A tyrosine sits on a loop of the HIT family protein from Candidatus Hepatoplasma crinochetorum, with a proline and a phenylalanine right after it. That loop is part of the site facing our 70-residue minibinder. All the structures and outcomes here come from computation, and none from measurement.

Target sequence: MEKEIFLKIIEGKTEALKLYEDNLLIVIMDIYPFNPGHILIIPKIWKENIYQEDDKTILALFKTAKKISDLQEKKLKAKGTKILFNNGAFAGQKVFHTHMHIIPFFDGQTSQRLNNLSIEEIYQMLKK

Starting binder: MTVEEAFAELRRAFEAAGKDWPYRQLRRAYEKGKFPSAEAVDLFESKFPDPDFAEIGRLLRRLRRLLEAE

Computed backbone of the complex, before any changes:
């Protein structure tokens, strides 16, 4: 049975632009992004979506999301972020492995400045 | 309709919605051979669920069908 993309990334079988990793979570750039700097936070132990996650993992997800939102503000000049899960196919879930979206939003001036950058260039800005 | 014609309509829809940057990433992935798959199109569509992006969603689903027919 072929494993889904997040398990492949966690196992090192597929490349990803990793910002952070610990024993619970991996943080990567979304390569199908809504906005520049769209980031995913993914638990390393597979559960289908948030309804199957334990409290420890849910807490770790949100603590990390706050740090990522701060990083997007500091490094990209984001003015705000949306933090969300899609839970179930009817809500738009396409990969059935829990992942949290951290989507930064910008004013027009910053959007114009970022508009010509690639995902990889934005990744480098976020790393340091 | 060709895949290129589908991309042209999609570009106009993204531009009209002020989402030029996501369109550019979609196009770059296609040109690198990383984005011909129907799954990749579905993942992009899932990012634009708001009714204000309904035309983008429709055009992405059409692109998916064209890619599946190839």
């Amino acid at each position: 049975m072929e494993k889904e993309i997040f398990l492949k990334i966690i196992e090192g079988k597929t490349e990803a632009l990793k910002l952070y990793e610990d024993n619970l979570l991996i943080v990567i750039m979304d390569i199908y992004p809504f906005n520049p700097g769209h980031i995913l936070i993914i638990p390393k132990i597979w559960k289908e979506n948030i309804y199957q996650e334990d409290d420890k993992t849910i807490l770790a997800l949100f603590k990390t999301a706050k740090k990522i939102s701060d990083l997007q503000e500091k490094k990209l000049k984001a003015k705000g972020t949306k933090i969300l899960f899609n839970n179930g196919a009817f809500a738009g879930q396409k990969v059935f492995h829990t992942h949290m979206h951290i989507i930064p939003f910008f004013d027009g001036q910053t959007s114009q400045r970022l508009n010509n950058l690639s995902i990889e260039e934005i990744y480098q800005m976020l790393k340091k | 309709m060709t895949v290129e014609e589908a991309f042209a309509e999609l570009r106009r829809a993204f531009e009209a919605a002020g989402k030029d940057w996501p369109y550019r990433q979609l196009r770059r992935a296609y040109e690198k051979g990383k984005f011909p798959s129907a799954e990749a199109v579905d993942l992009f569509e899932s990012k634009f669920p708001d009714p204000d992006f309904a035309e983008i969603g429709r055009l992405l689903r059409r692109l998916r069908r064209l890619l599946e027919a190839e």

Each step makes one or two replacements in the parent, the best binder so far. The replaced residues are always the binder's, and the partners they touch are the target's.

## Step 1: K47->R and F48->M

Q: K47, in the binder's third helix, forms a salt bridge with target D30, hydrogen-bonds to the backbone of Y32 and lies against F34, H38 and H101. Its loop neighbor F48 rests on F34. What do K47->R and F48->M do to binding?

A: They impair predicted binding, and the parent stays. The variant finds no reliable placement on the target. Arginine keeps the charge but has a broader tip, and methionine gives up an aromatic ring, so either could be responsible.

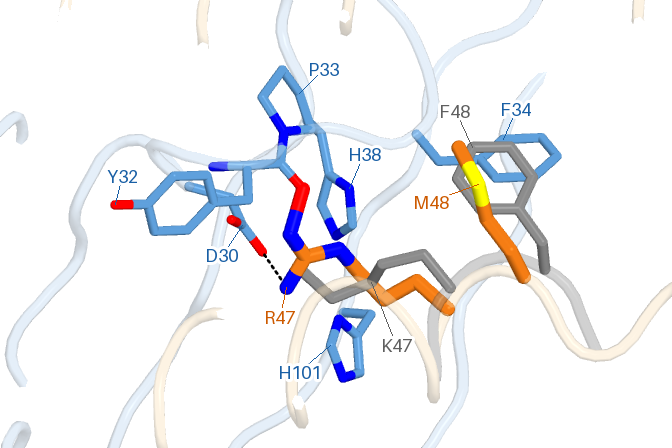
K47->R and F48->M near target D30, Y32, F34 and H38, with old side chains in gray, new ones in orange and target residues in blue. Only one of the repeated predictions is pictured each time, with dashes for its possible hydrogen bonds; the description keeps to bonds found in a majority of the models.

## Step 2: Q25->Y

Q: Q25, in the second helix, touches target P33 and I119. Does Q25->Y tend to improve or spoil binding?

A: It tends to spoil it in the model, so we keep glutamine. The complex is too uncertain to show new contacts. A rigid ring may fit this space less well than a slim, flexible side chain.

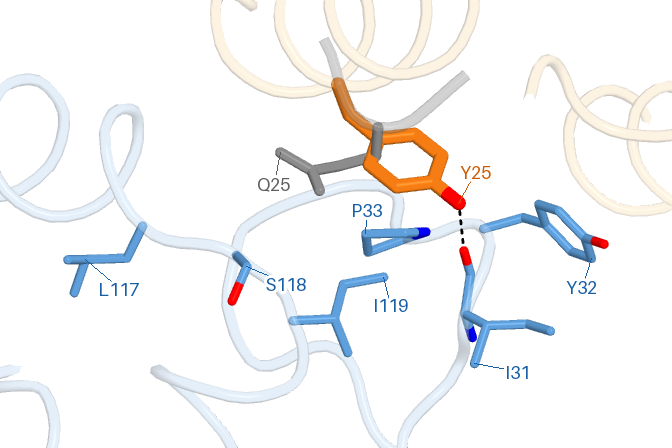
Q25->Y with target Y32, P33 and I119.

## Step 3: L43->E and F44->R

Q: L43 and F44, in the third helix, both lean on target Y32. Does a variant with L43->E and F44->R show enhanced affinity over the parent?

A: No, predicted affinity is diminished and the pair is dropped. No dependable pose emerges. Charged groups are probably poor substitutes for hydrophobic cover on the tyrosine, though the two effects can't be separated.

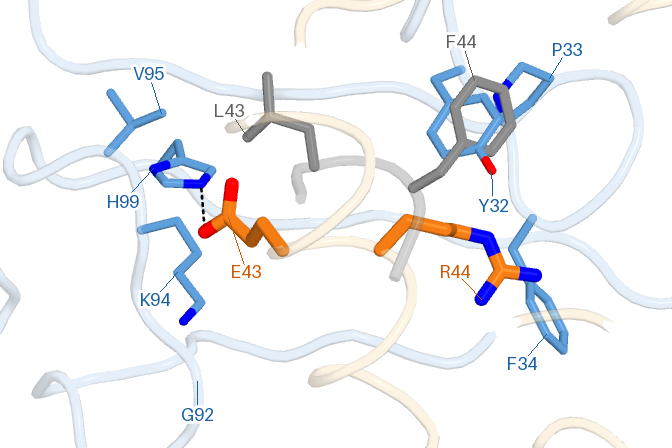
L43->E and F44->R near target Y32, P33, K94 and V95.

## Step 4: D20->G and W21->L

Q: In the second helix, D20 only grazes target N115. W21 spreads across P33, N35, P36, N115, I119 and I122, and hydrogen-bonds to the backbone of L117. How do D20->G and W21->L affect binding?

A: They greatly enhance predicted binding, and this becomes the parent. L21 nestles against P36, N115, S118 and I119, while the backbones of binder G18, G20 and L21 hydrogen-bond to N115. Binder P22 now meets P33, and R24 trades its hydrogen bond to N116 for one to the backbone of L117.

Smaller side chains plausibly let the binder's main chain approach N115. The credit belongs to the pair, since neither is tried alone.

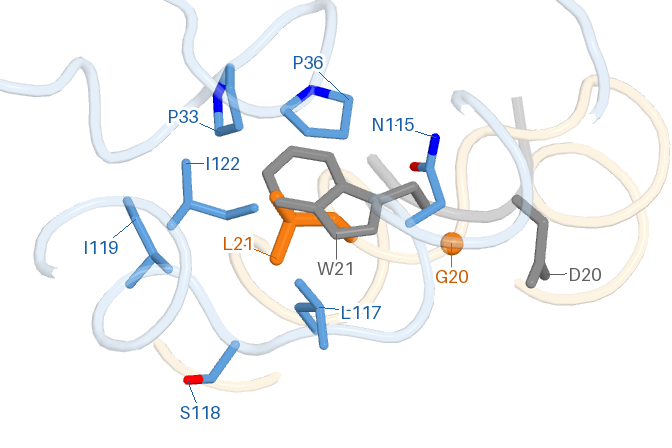
D20->G and W21->L with target P33, P36, N115 and I119.

## Step 5: K47->Q

Q: In the new parent, K47 still pairs with target D30 and the Y32 backbone, and it touches Y32 and H38. Is K47->Q likely to improve or spoil binding?

A: It spoils predicted binding badly, so lysine stays. Q47 merely brushes N86 and H101, and binder L43 and F44 lose their hold on Y32 and P33, respectively. Neutral glutamine cannot form the salt bridge, which probably helps position the whole helix.

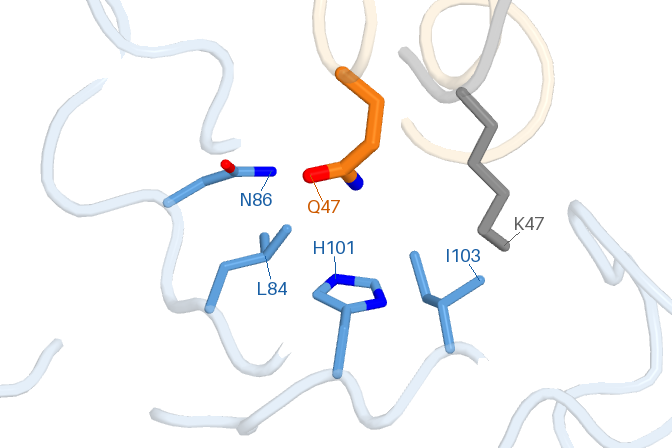
K47->Q with target L84, N86, H101 and I103, the old binder laid onto the new pose.

## Step 6: L21->A

Q: L21 sits against target P36, N115, S118 and I119, with its backbone bonded to N115. Does the L21->A variant bind more tightly than the parent?

A: No, computed affinity is sharply diminished, and we keep leucine. The model cannot settle on a binding position. Alanine has the same backbone groups, so the leucine side chain itself seems necessary, probably to fill the space between P36 and I119.

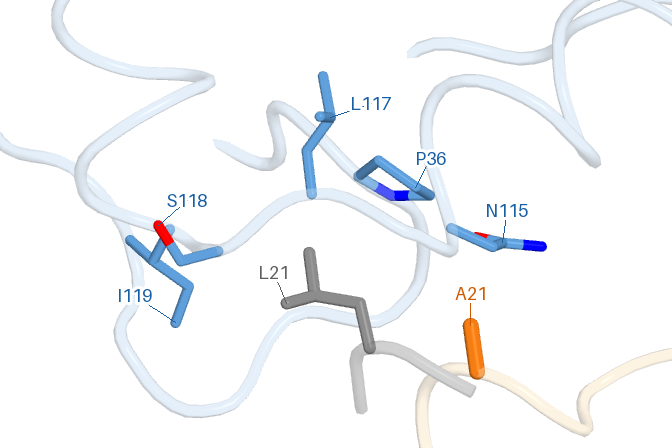
L21->A with target P36, N115, S118 and I119.

## Step 7: F44->M and F53->L

Q: F44 contacts target Y32 and P33, while F53, in a binder loop, contacts F34. What happens to binding with F44->M and F53->L?

A: Predicted binding is impaired, and neither is carried forward. M44 reaches Y32 but not P33, and L53 still meets F34. Binder S46 loses G92, and binder R64 comes close to the like charge of target K94. That repulsion or a looser fit could contribute, but the contacts don't single out a cause.

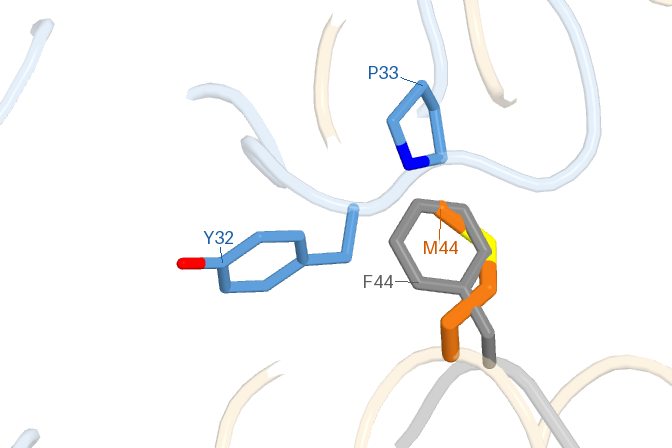
F44->M with target Y32 and P33.

## Step 8: P22->R

Q: P22, early in the second helix, rests against target P33. Would P22->R improve or spoil binding?

A: It is predicted to spoil it severely, so the parent stands. No trustworthy complex forms. Proline restrains the backbone and offers a compact nonpolar surface, and a long, charged arginine likely sacrifices both benefits.

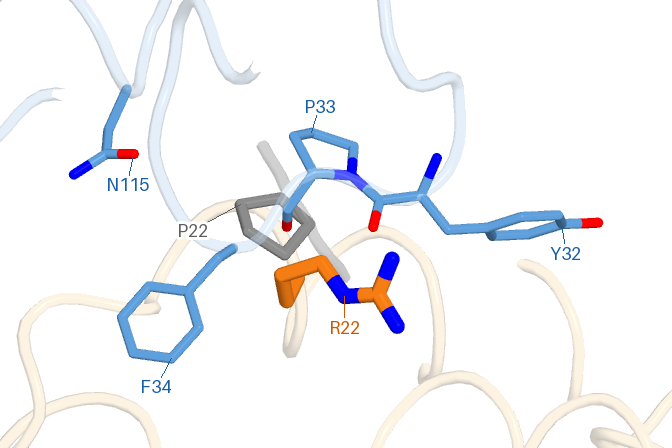
P22->R with target Y32, P33, F34 and N115.

## Step 9: G18->L and F44->W

Q: G18, in a binder loop, hydrogen-bonds to target N115 through its backbone, and F44 lies on Y32 and P33. Do G18->L and F44->W give enhanced affinity?

A: No, modelled affinity is much diminished, and both are discarded. The binder's position becomes uncertain. Leucine may disfavor a turn that glycine allows, or tryptophan may crowd the target loop.

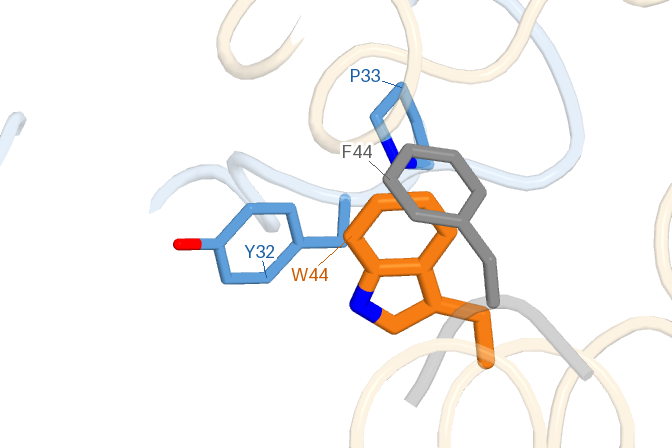
F44->W with target Y32 and P33, the variant laid onto the earlier design's pose.

## Step 10: F44->L

Q: F44 still touches target Y32 and P33. What does F44->L do to binding?

A: It enhances predicted binding and gives us a new parent. L44 keeps Y32 and releases P33, which binder L21 picks up while losing S118. Binder D42 and S46 lose touch with K94 and G92, respectively.

A compact, branched side chain may seat better here, but the contacts don't explain the gain well. Methionine also kept only Y32, although it came with a second replacement.

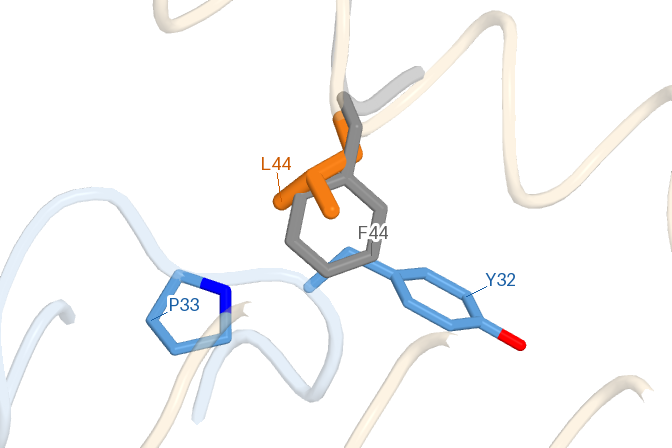
F44->L with target Y32 and P33.

## Step 11: F48->T

Q: F48, in the loop after the third helix, lies against target F34. Does F48->T tend to help or harm binding?

A: It harms predicted binding greatly, so phenylalanine remains. The variant has no convincing docked arrangement. Small, polar threonine probably cannot cover F34 as another ring can, which also fits the result with methionine in step 1.

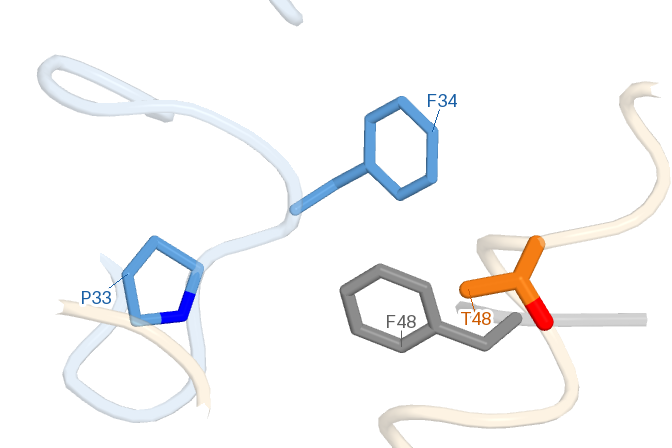
F48->T with target P33 and F34.

## Step 12: P22->M

Q: Binder P22 remains in contact with target P33. Is affinity enhanced in the P22->M variant?

A: No, expected affinity falls steeply, and proline stays. M22 touches Y32 and F34 instead, and the backbone hydrogen bonds from binder G18, G20 and L21 to N115 disappear. Binder E39 also lands near the like charge of target E2.

Since both charged and nonpolar replacements lose, proline's shape seems to be what matters, perhaps by holding the preceding backbone toward N115.

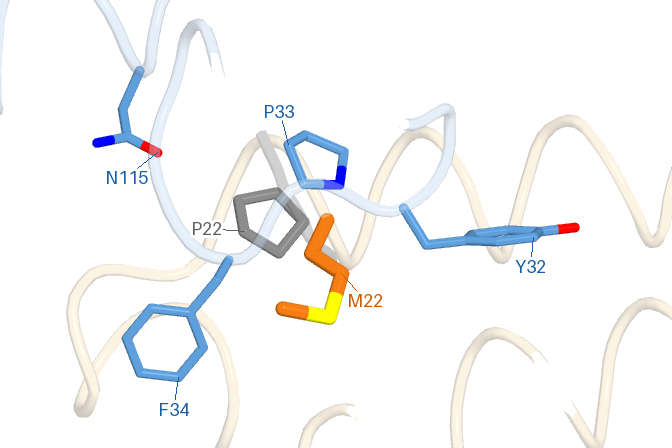
P22->M with target Y32, P33, F34 and N115.

## Step 13: L43->G

Q: L43 presses on target Y32 from the third helix. How does L43->G change binding?

A: It strongly impairs computed binding and is not kept. G43 makes no lasting contact with the target, and binder L21 shifts from P33 back to S118. Glycine removes cover from the tyrosine and tends to destabilize helices, and both effects may count.

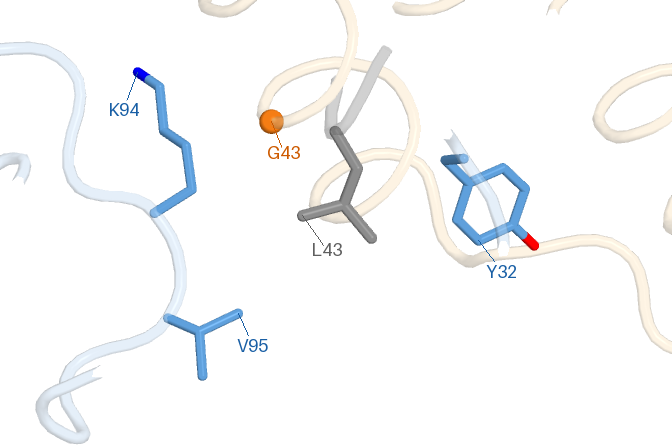
L43->G with target Y32, K94 and V95.

## Step 14: L43->F

Q: Starting again from L43 and its contact with target Y32, does L43->F tend to improve or spoil binding?

A: It tends to improve it in the prediction, and the variant becomes the parent. F43 keeps Y32 and extends to K94 and V95, while binder Q25 also gains Y32. The larger ring appears to bridge two target loops. A preference for hydrophobic bulk fits the glycine and glutamate results too.

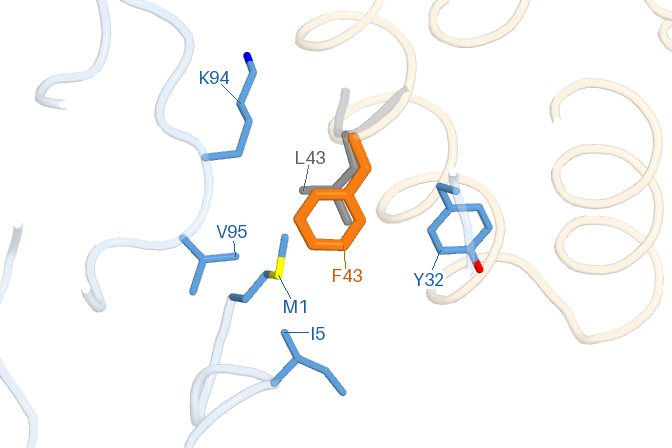
L43->F with target Y32, K94 and V95.

## Step 15: L21->I and K47->S

Q: L21 touches target P33, P36, N115, S118 and I119, and its backbone bonds to N115. K47 holds D30 and the Y32 backbone, alongside P33 and H38. Does a variant with L21->I and K47->S show enhanced affinity?

A: No, predicted affinity is far lower, and the parent is unchanged. I21 keeps most of leucine's neighbors, but binder G18, G20 and I21 no longer hydrogen-bond to N115. S47 manages a hydrogen bond to D30 in place of the salt bridge. Isoleucine's branching near the backbone and serine's short, neutral side chain could each be costly.

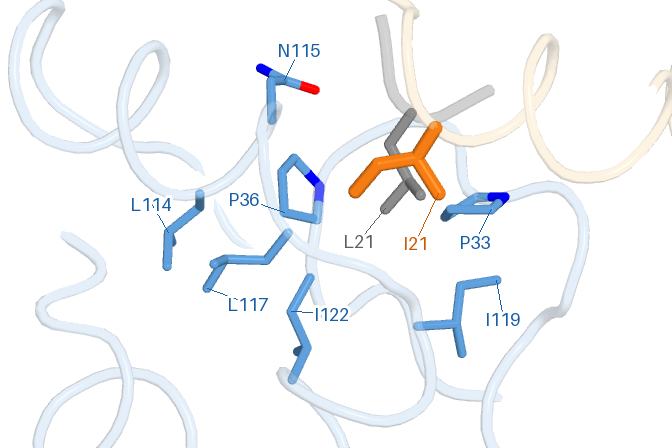
L21->I with target P33, P36, N115 and I119.

## Step 16: F53->S

Q: Binder F53 rests on target F34. What does F53->S do to binding?

A: It impairs modelled binding heavily, so F53 stays. S53 has no steady partner, and binder F43 and K47 lose K94 and P33, respectively. A new salt bridge from binder E45 to target K94 does not compensate. F34 seems to need a large nonpolar neighbor here, and the variant containing leucine also lost ground.

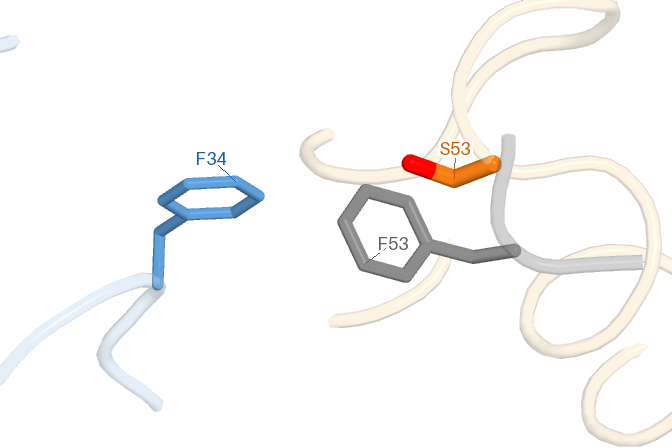
F53->S with target F34.

## What the target wants

The best design is the one from step 14, carrying D20->G, W21->L, L43->F and F44->L. It is predicted to bind far better than the start, with a confidently modelled interface.

Final binder: MTVEEAFAELRRAFEAAGKGLPYRQLRRAYEKGKFPSAEAVDFLESKFPDPDFAEIGRLLRRLRRLLEAE

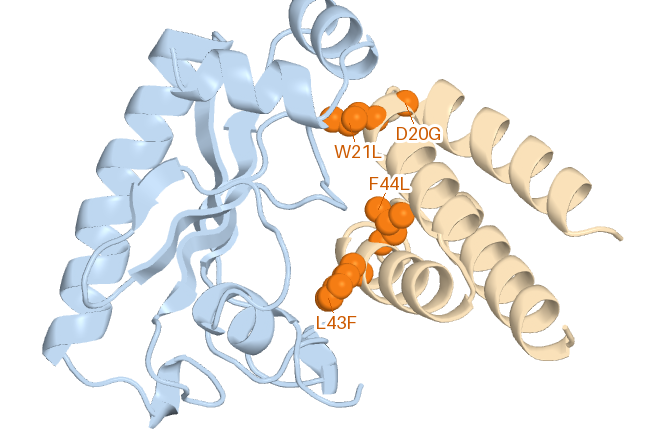
The final complex, with the target in pale blue, the binder in pale orange and side chains that differ from the start as orange spheres.

The predictions favor hydrophobic cover for the target's aromatic loop. Y32 takes phenylalanine at binder position 43 and leucine at 44, while F34 takes phenylalanines at 48 and 53. Beside them, target D30 and the Y32 backbone favor lysine at 47. Glutamine there loses on its own, and arginine and serine lose in paired replacements.

Around target N115, the predictions favor a close backbone approach, with glycines at binder positions 18 and 20, leucine at 21 against P36 and I119, and proline at 22 against P33. Glutamine is preferred to tyrosine at 25.

The changes to avoid, by these predictions, are stripping bulk from 21, 43, 48 or 53, putting charges against Y32, neutralizing 47 and replacing the proline at 22. Side-chain size has to suit each spot: the favored design is larger than the start at 43, but smaller at 21 and 44.